The target is a YolD-like family protein from Bhargavaea.

Target sequence: MLPEHLRELRKWQAEDDLVKQPDLSEWDLRQIQQEIDRAIRSRELTEVQTWRDGILHRHTGVIVSADISSQRIRLDEEWIEVAEIVHINVLE

Starting binder sequence: SPSMSREEIYRVMRDIASRAREIAEENGLDEDDIYDIGVELIREYIHEHGHHHHLRRRLLSSFFFFLALRAAN

Every structure here is computed, and every statement about binding is inferred from those models rather than measured.

## Design 1: I9N

Problem: What happens when I9N puts a polar amide in the binder's first helix?

Solution: Predicted affinity falls sharply. Both isoleucine and asparagine only graze target Q71, but farther away, binder F65 loses touch with target I68. Asparagine is less hydrophobic and a poorer helix former, so it may unsettle the binder's own packing. The starting sequence remains the template, the best design so far, on which the next change is made.

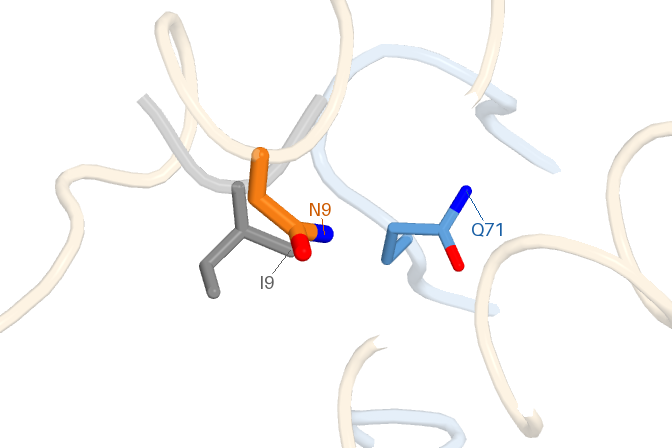
I9N beside target Q71, with the old side chain in gray, the new one in orange and target residues in blue. Throughout, dashed lines are the polar contacts of just the one model drawn; the text counts only contacts that most of the models share.

## Design 2: F65D

Problem: How does the binder's third helix respond to F65D, which trades an aromatic ring for an acid?

Solution: There is a steep fall in predicted affinity. F65 lies against target Q33, A66, I68, Q71, I73 and V82, a largely hydrophobic patch. With aspartate, the binder cannot be placed reliably, probably because burying a charge there costs too much.

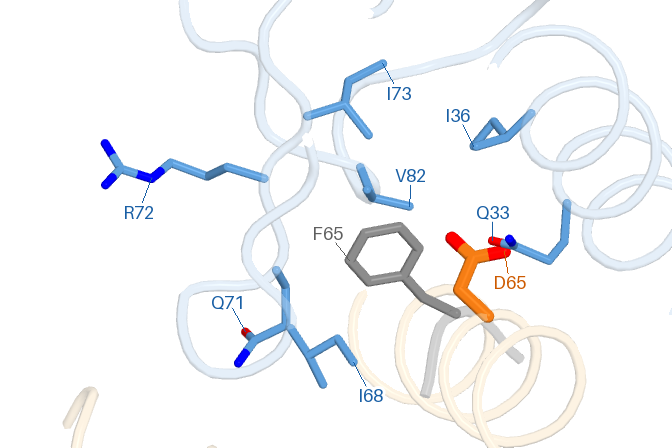
F65D laid onto the template's pose, among target Q33, I36, I68, Q71, R72, I73 and V82.

## Design 3: S62F

Problem: What does a much larger side chain, S62F, do in the third helix?

Solution: Predicted affinity falls a long way. Phenylalanine meets target Q71 just as serine does, so the added bulk finds no new partner. Binder I9 moves against Q71, while binder V39 loses target E26. The ring may crowd this spot and nudge the helices.

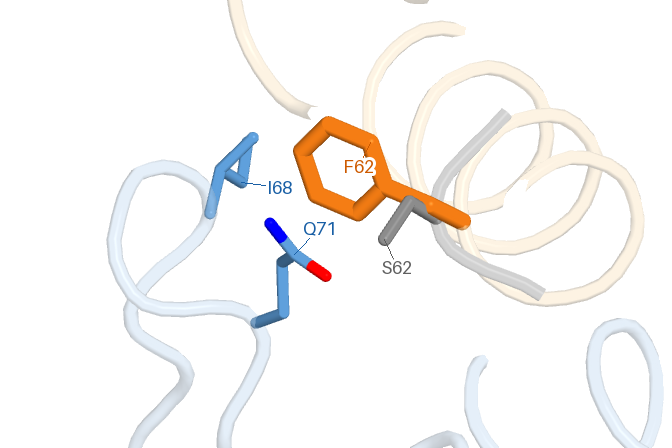
S62F near target I68 and Q71.

## Design 4: V39K

Problem: How does V39K, a positive charge in the second helix, compare with the template?

Solution: Predicted affinity falls. Valine rests against target E26, and lysine forms a salt bridge with it. However, binder R43 loses its own bridge to E26. The lysine seems to displace an existing partner, so the new charge pair is only an exchange.

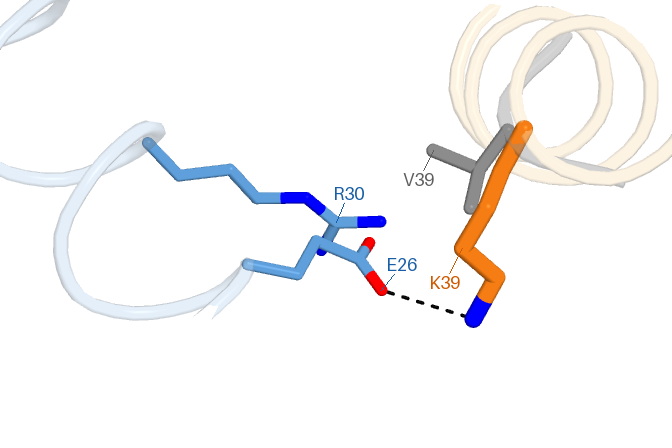
V39K with target E26 and R30.

## Design 5: R43E

Problem: What follows from reversing a charge in the second helix with R43E?

Solution: The change brings a large fall in predicted affinity. Arginine pairs with target E26, whereas glutamate makes no lasting contact with the target. The likely cost is a lost salt bridge plus repulsion between acids. We keep R43.

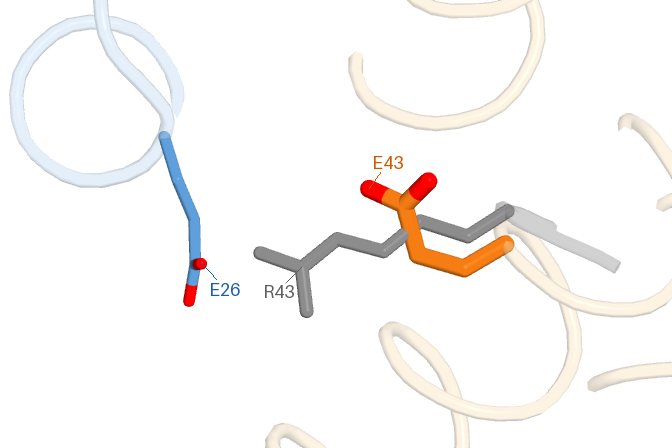
R43E and target E26.

## Design 6: F65L

Problem: What if the third helix carries F65L, an aliphatic side chain in place of a ring?

Solution: Predicted affinity rises. Of the broad patch that phenylalanine covers, leucine keeps only target Q33. Elsewhere, binder I9 settles against target Q71, and binder R56 forms a salt bridge with target E26. A smaller side chain that is still hydrophobic may let the rest of the binder seat better. F65L joins the template.

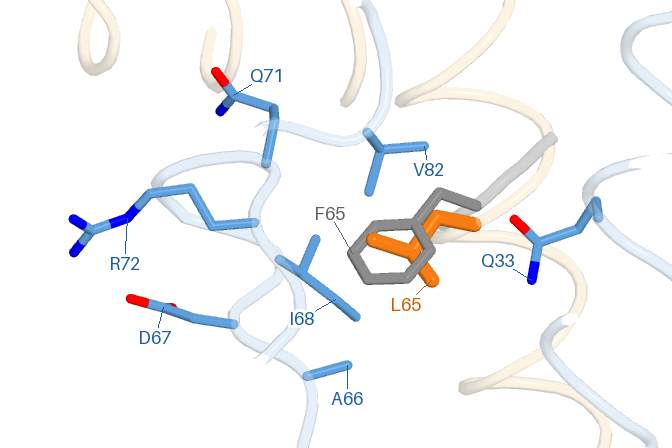
F65L among target Q33, A66, D67, I68, Q71, R72 and V82.

## Design 7: F64M

Problem: One residue earlier in the third helix, how does the flexible methionine of F64M fare?

Solution: Predicted affinity falls steeply. Phenylalanine lies across target L29, R30 and Q33, while methionine gives up R30 and reaches I32. Binder L65 gains contacts, but binder R56 loses its hydrogen bond to the backbone of target L24, and binder I9 leaves target Q71. On this template, the ring may help hold those interactions in place.

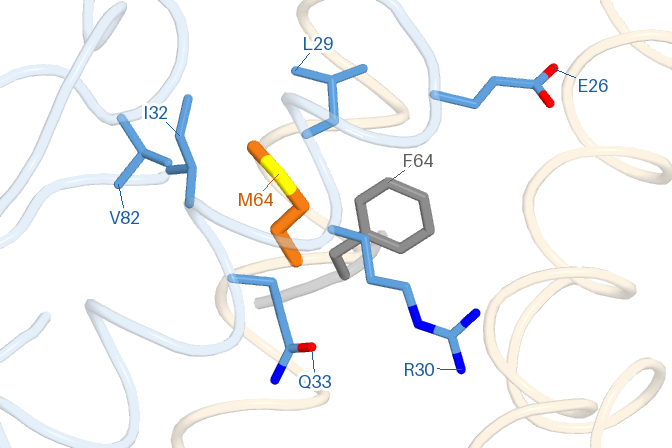
F64M with target E26, L29, R30, I32, Q33 and V82.

## Design 8: F66W

Problem: What is the effect of enlarging an aromatic residue in the third helix with F66W?

Solution: Again, predicted affinity falls sharply. Either ring touches only target I68. With tryptophan, binder R56 loses its salt bridge to target E26, and binder R57 leaves target L29. The larger ring may push the helix out of position, so F66 stays.

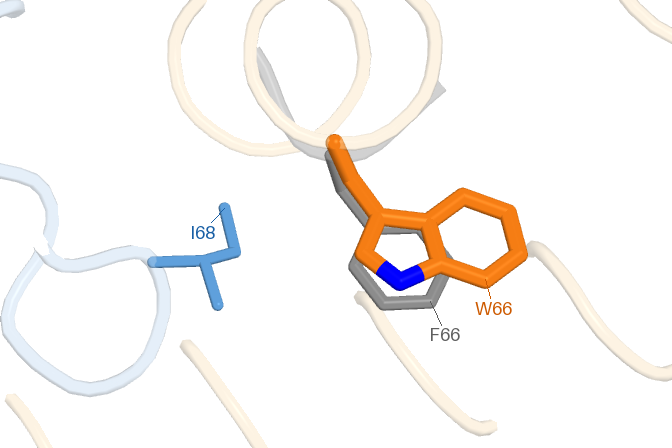
F66W beside target I68.

## Design 9: S62A

Problem: What does removing a hydroxyl from the third helix, through S62A, do?

Solution: It raises predicted affinity. Serine sits against target Q71, while alanine only brushes Q71 and I68, and binder R57 picks up target Q21. Given the phenylalanine result, this position seems to favor a small residue, and alanine also stabilizes helices better than serine. The template now carries F65L/S62A.

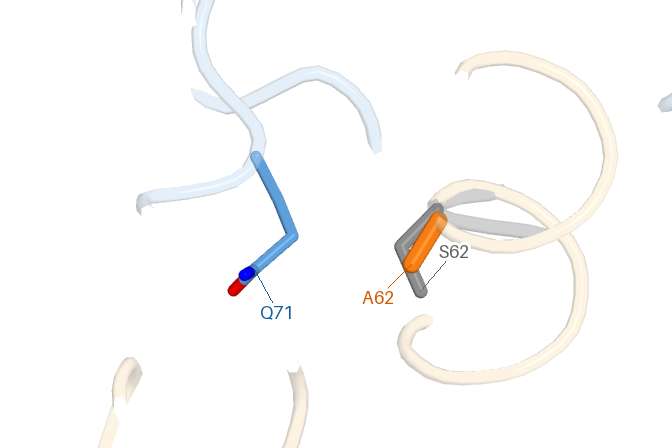
S62A next to target Q71.

## Design 10: A72L

Problem: How does A72L, a bigger hydrophobic residue at the end of the third helix, perform?

Solution: Predicted affinity is about the same. Alanine has no consistent partner in this template, and leucine reaches target R41. A contact at the rim, probably exposed to water, appears to be worth little. The change is not kept.

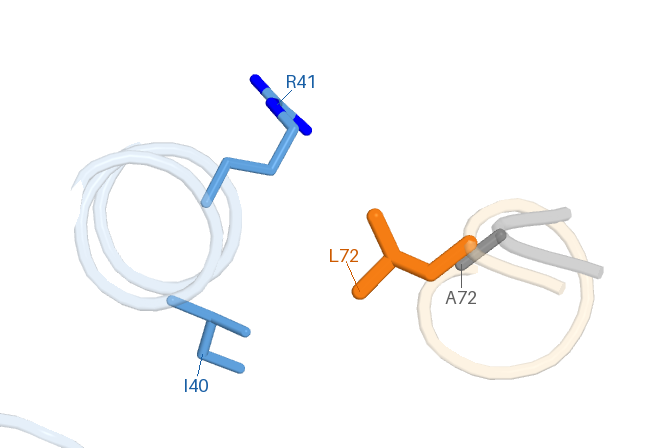
A72L near target I40 and R41.

## Design 11: I9Y

Problem: Back in the first helix, what does the aromatic side chain of I9Y do?

Solution: Predicted affinity falls heavily. Isoleucine now rests against target Q71, but with tyrosine the model finds no dependable binding arrangement. Since both a small amide and a large ring fare poorly, this position probably needs isoleucine's combination of moderate size and hydrophobicity.

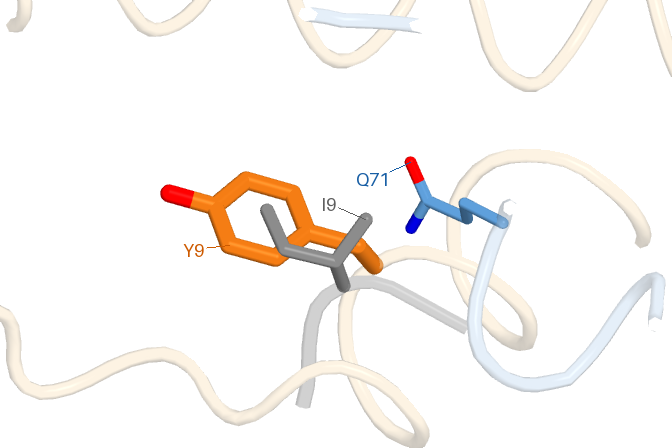
I9Y and target Q71.

## Design 12: V39A

Problem: How does trimming a second-helix side chain with V39A play out?

Solution: Predicted affinity rises. Alanine has only a glancing contact with target E26, which valine leans on. Binder F64 now reaches E26, binder L65 meets target I36, and binder R6 hydrogen bonds to the backbone of target S70. The losses include binder R56's salt bridge to E26. Unlike lysine, alanine leaves room around E26, which may allow a closer fit overall. The template becomes F65L/S62A/V39A.

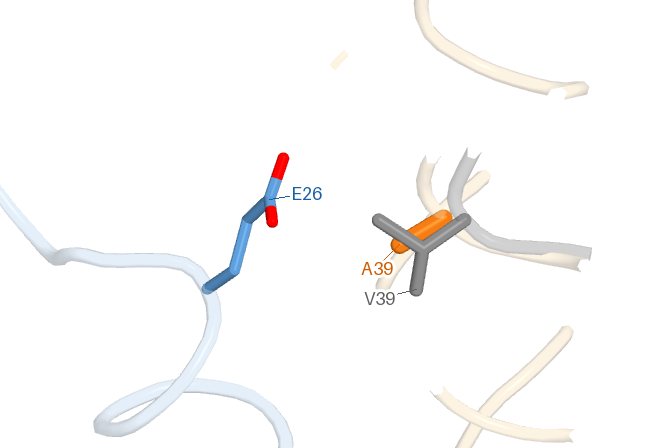
V39A beside target E26.

## Design 13: H47R

Problem: What happens with H47R, which adds positive charge late in the second helix?

Solution: Predicted affinity hardly moves. Neither histidine nor arginine keeps in contact with the target, so the charge presumably has nothing to act on. We stay with H47.

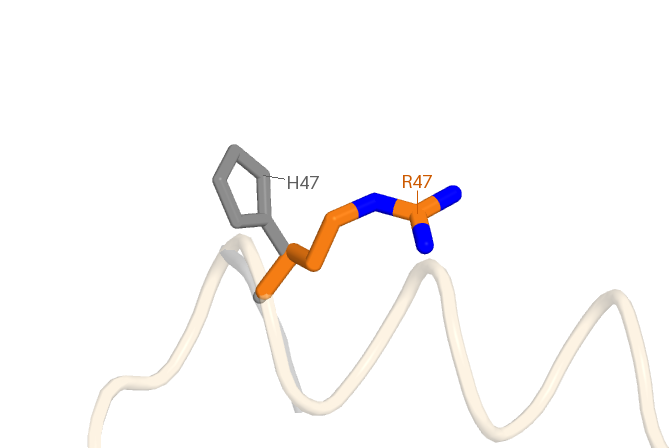
H47R, with no target residue close enough to be drawn.

## Design 14: S61A

Problem: How does serine to alanine work out at another third-helix position, S61A?

Solution: Here predicted affinity falls sharply. Alanine keeps serine's contact with target V82 and adds A83. Yet binder R6, R56 and R57 lose their hydrogen bonds to the backbones of target S70, L24 and P22, respectively, although R57 finds the backbone of A83. The hydroxyl may help set the helix's position, but the contacts don't show how.

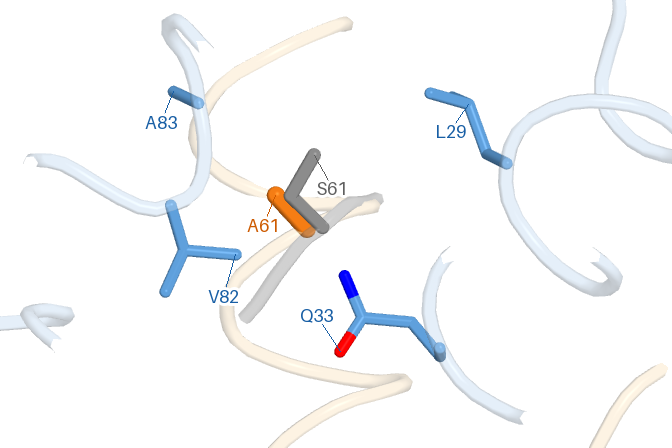
S61A among target L29, Q33, V82 and A83.

## Design 15: L60I

Problem: What comes of swapping leucine for its isomer in the third helix, L60I?

Solution: The result is a large fall in predicted affinity. Both residues touch target E26 and L29, but binder R57 loses L29, binder F64 loses E26, and binder R6 loses its hydrogen bond to target S70. New contacts form elsewhere along the helix. Isoleucine branches closer to the backbone, which may shift how the helix sits.

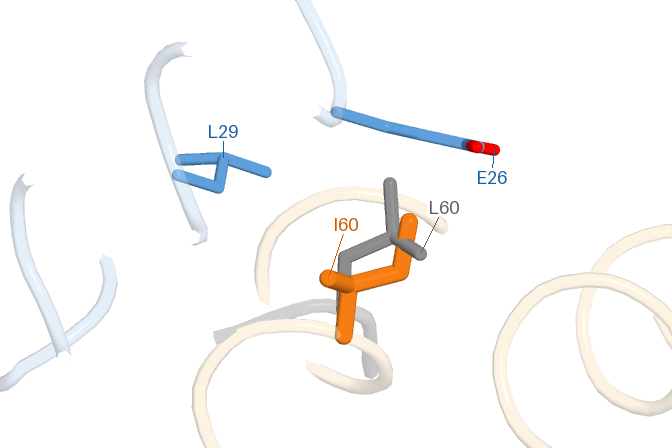
L60I with target E26 and L29.

## Design 16: D32E

Problem: What does lengthening an acid in the second helix, D32E, do?

Solution: Predicted affinity is essentially unchanged. Binder D32 forms a salt bridge with target R30, whereas glutamate has no regular partner, and binder R57 regains target Q21. The bridge seems to contribute little, or its loss is offset. The template keeps D32.

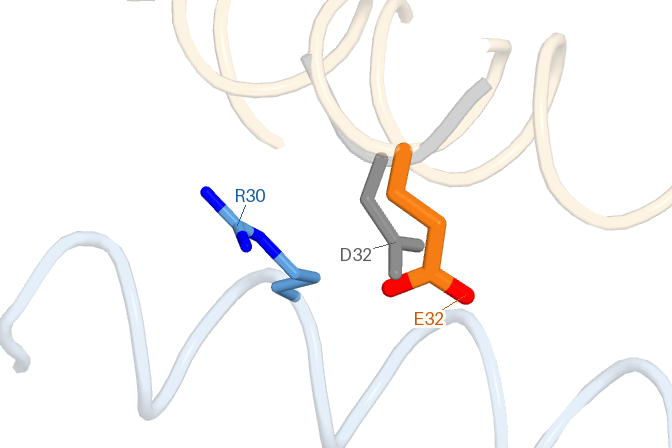
D32E and target R30.

## Design 17: D33A

Problem: And what about removing the neighboring binder acid with D33A?

Solution: Predicted affinity stays about level. Neither aspartate nor alanine holds a contact with the target, which suggests this position has little part in the interface. The change is not carried forward.

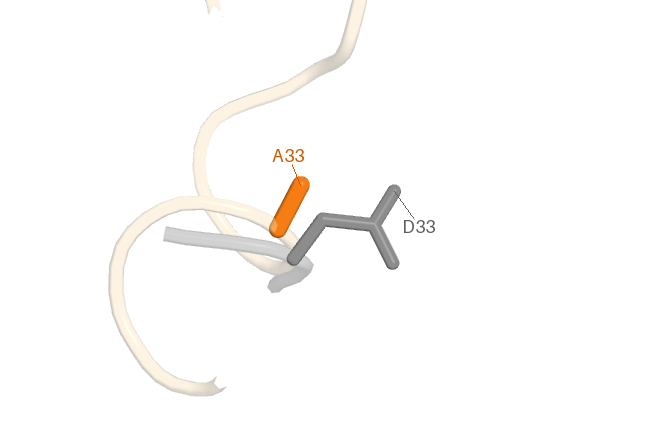
D33A, with no target residue within drawing range.

## Design 18: F64M

Problem: How does F64M behave now that the template also contains S62A/V39A?

Solution: This time predicted affinity holds roughly steady. Methionine again touches target L29, I32 and Q33, giving up the ring's contacts with E26 and R30, and the binder shifts on the target. Binder R6 loses its hydrogen bonds to target S70 and Q71 and its salt bridge to E81, while binder D36 pairs with target R30. The new pose may compensate, so a change's cost can depend on its background. F64 stays.

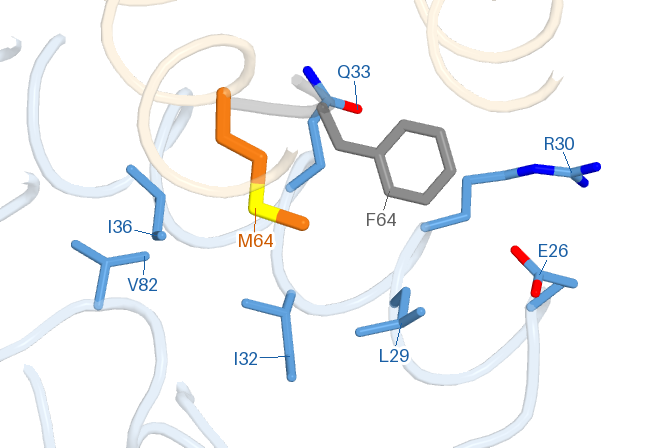
F64M with target E26, L29, R30, I32, Q33, I36 and V82.

## Design 19: L60N

Problem: What happens when L60N places a polar side chain in the third helix?

Solution: Predicted affinity falls steeply. Leucine covers target E26 and L29, and with asparagine no convincing complex emerges. Along with the isoleucine result, this suggests that the site needs leucine's shape as well as its hydrophobicity.

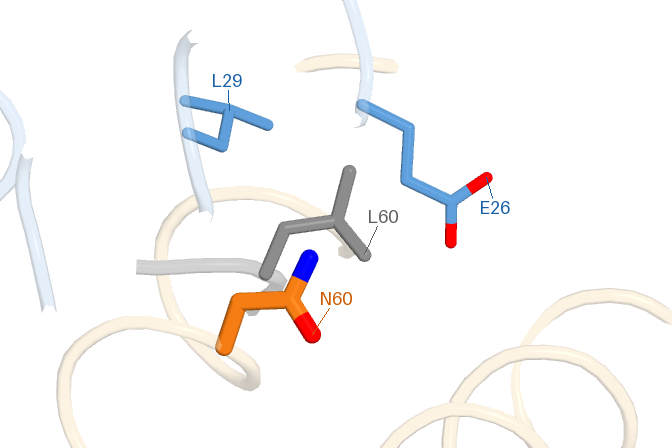
L60N near target E26 and L29.

## What the target wants

The best design is V39A/S62A/F65L. Its predicted affinity is far above that of the starting binder, and its interface is modelled with confidence.

Final binder sequence: SPSMSREEIYRVMRDIASRAREIAEENGLDEDDIYDIGAELIREYIHEHGHHHHLRRRLLSAFFLFLALRAAN

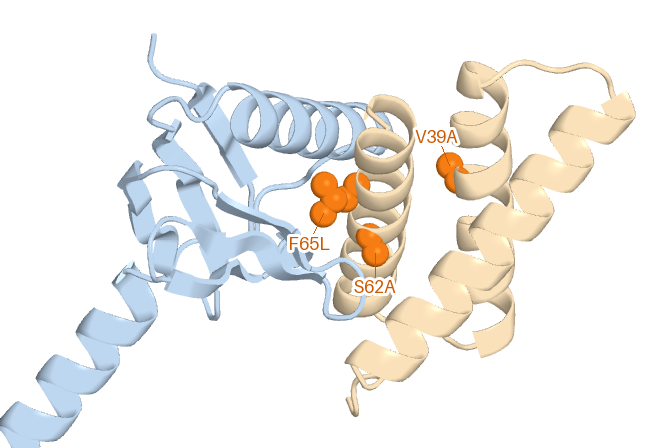
The final complex, with the target in pale blue, the binder in pale orange and the changed side chains as orange spheres.

The predictions favor a hydrophobic face on the binder's third helix, with closely fitted side chains. Binder L60 covers target E26 and L29, F64 spans target E26, L29, R30 and Q33, L65 meets target Q33, I36 and I68, and F66 rests on target I68. Leucine is the best residue tried at 60 and 65. Phenylalanine is preferred at 66 and is the safer choice at 64, where methionine is tolerated in only one background.

Around that face, the models favor alanine at binder positions 39 and 62, serine at 61, isoleucine at 9 beside target Q71, and arginine at 43 to pair with target E26. Binder R6, R56 and R57 hydrogen bond to the target's backbone, though none is tested directly. The changes tried at binder positions 32, 33, 47 and 72 make little difference.

The predictions argue against polar replacements at binder positions 9, 60 and 65, and against extra bulk at 9, 62 and 66. Near target E26, they disfavor both an acid at 43 and a competing lysine at 39. Each kept change shrinks a side chain, so the fit of the whole binder appears to matter more than how much any single residue touches.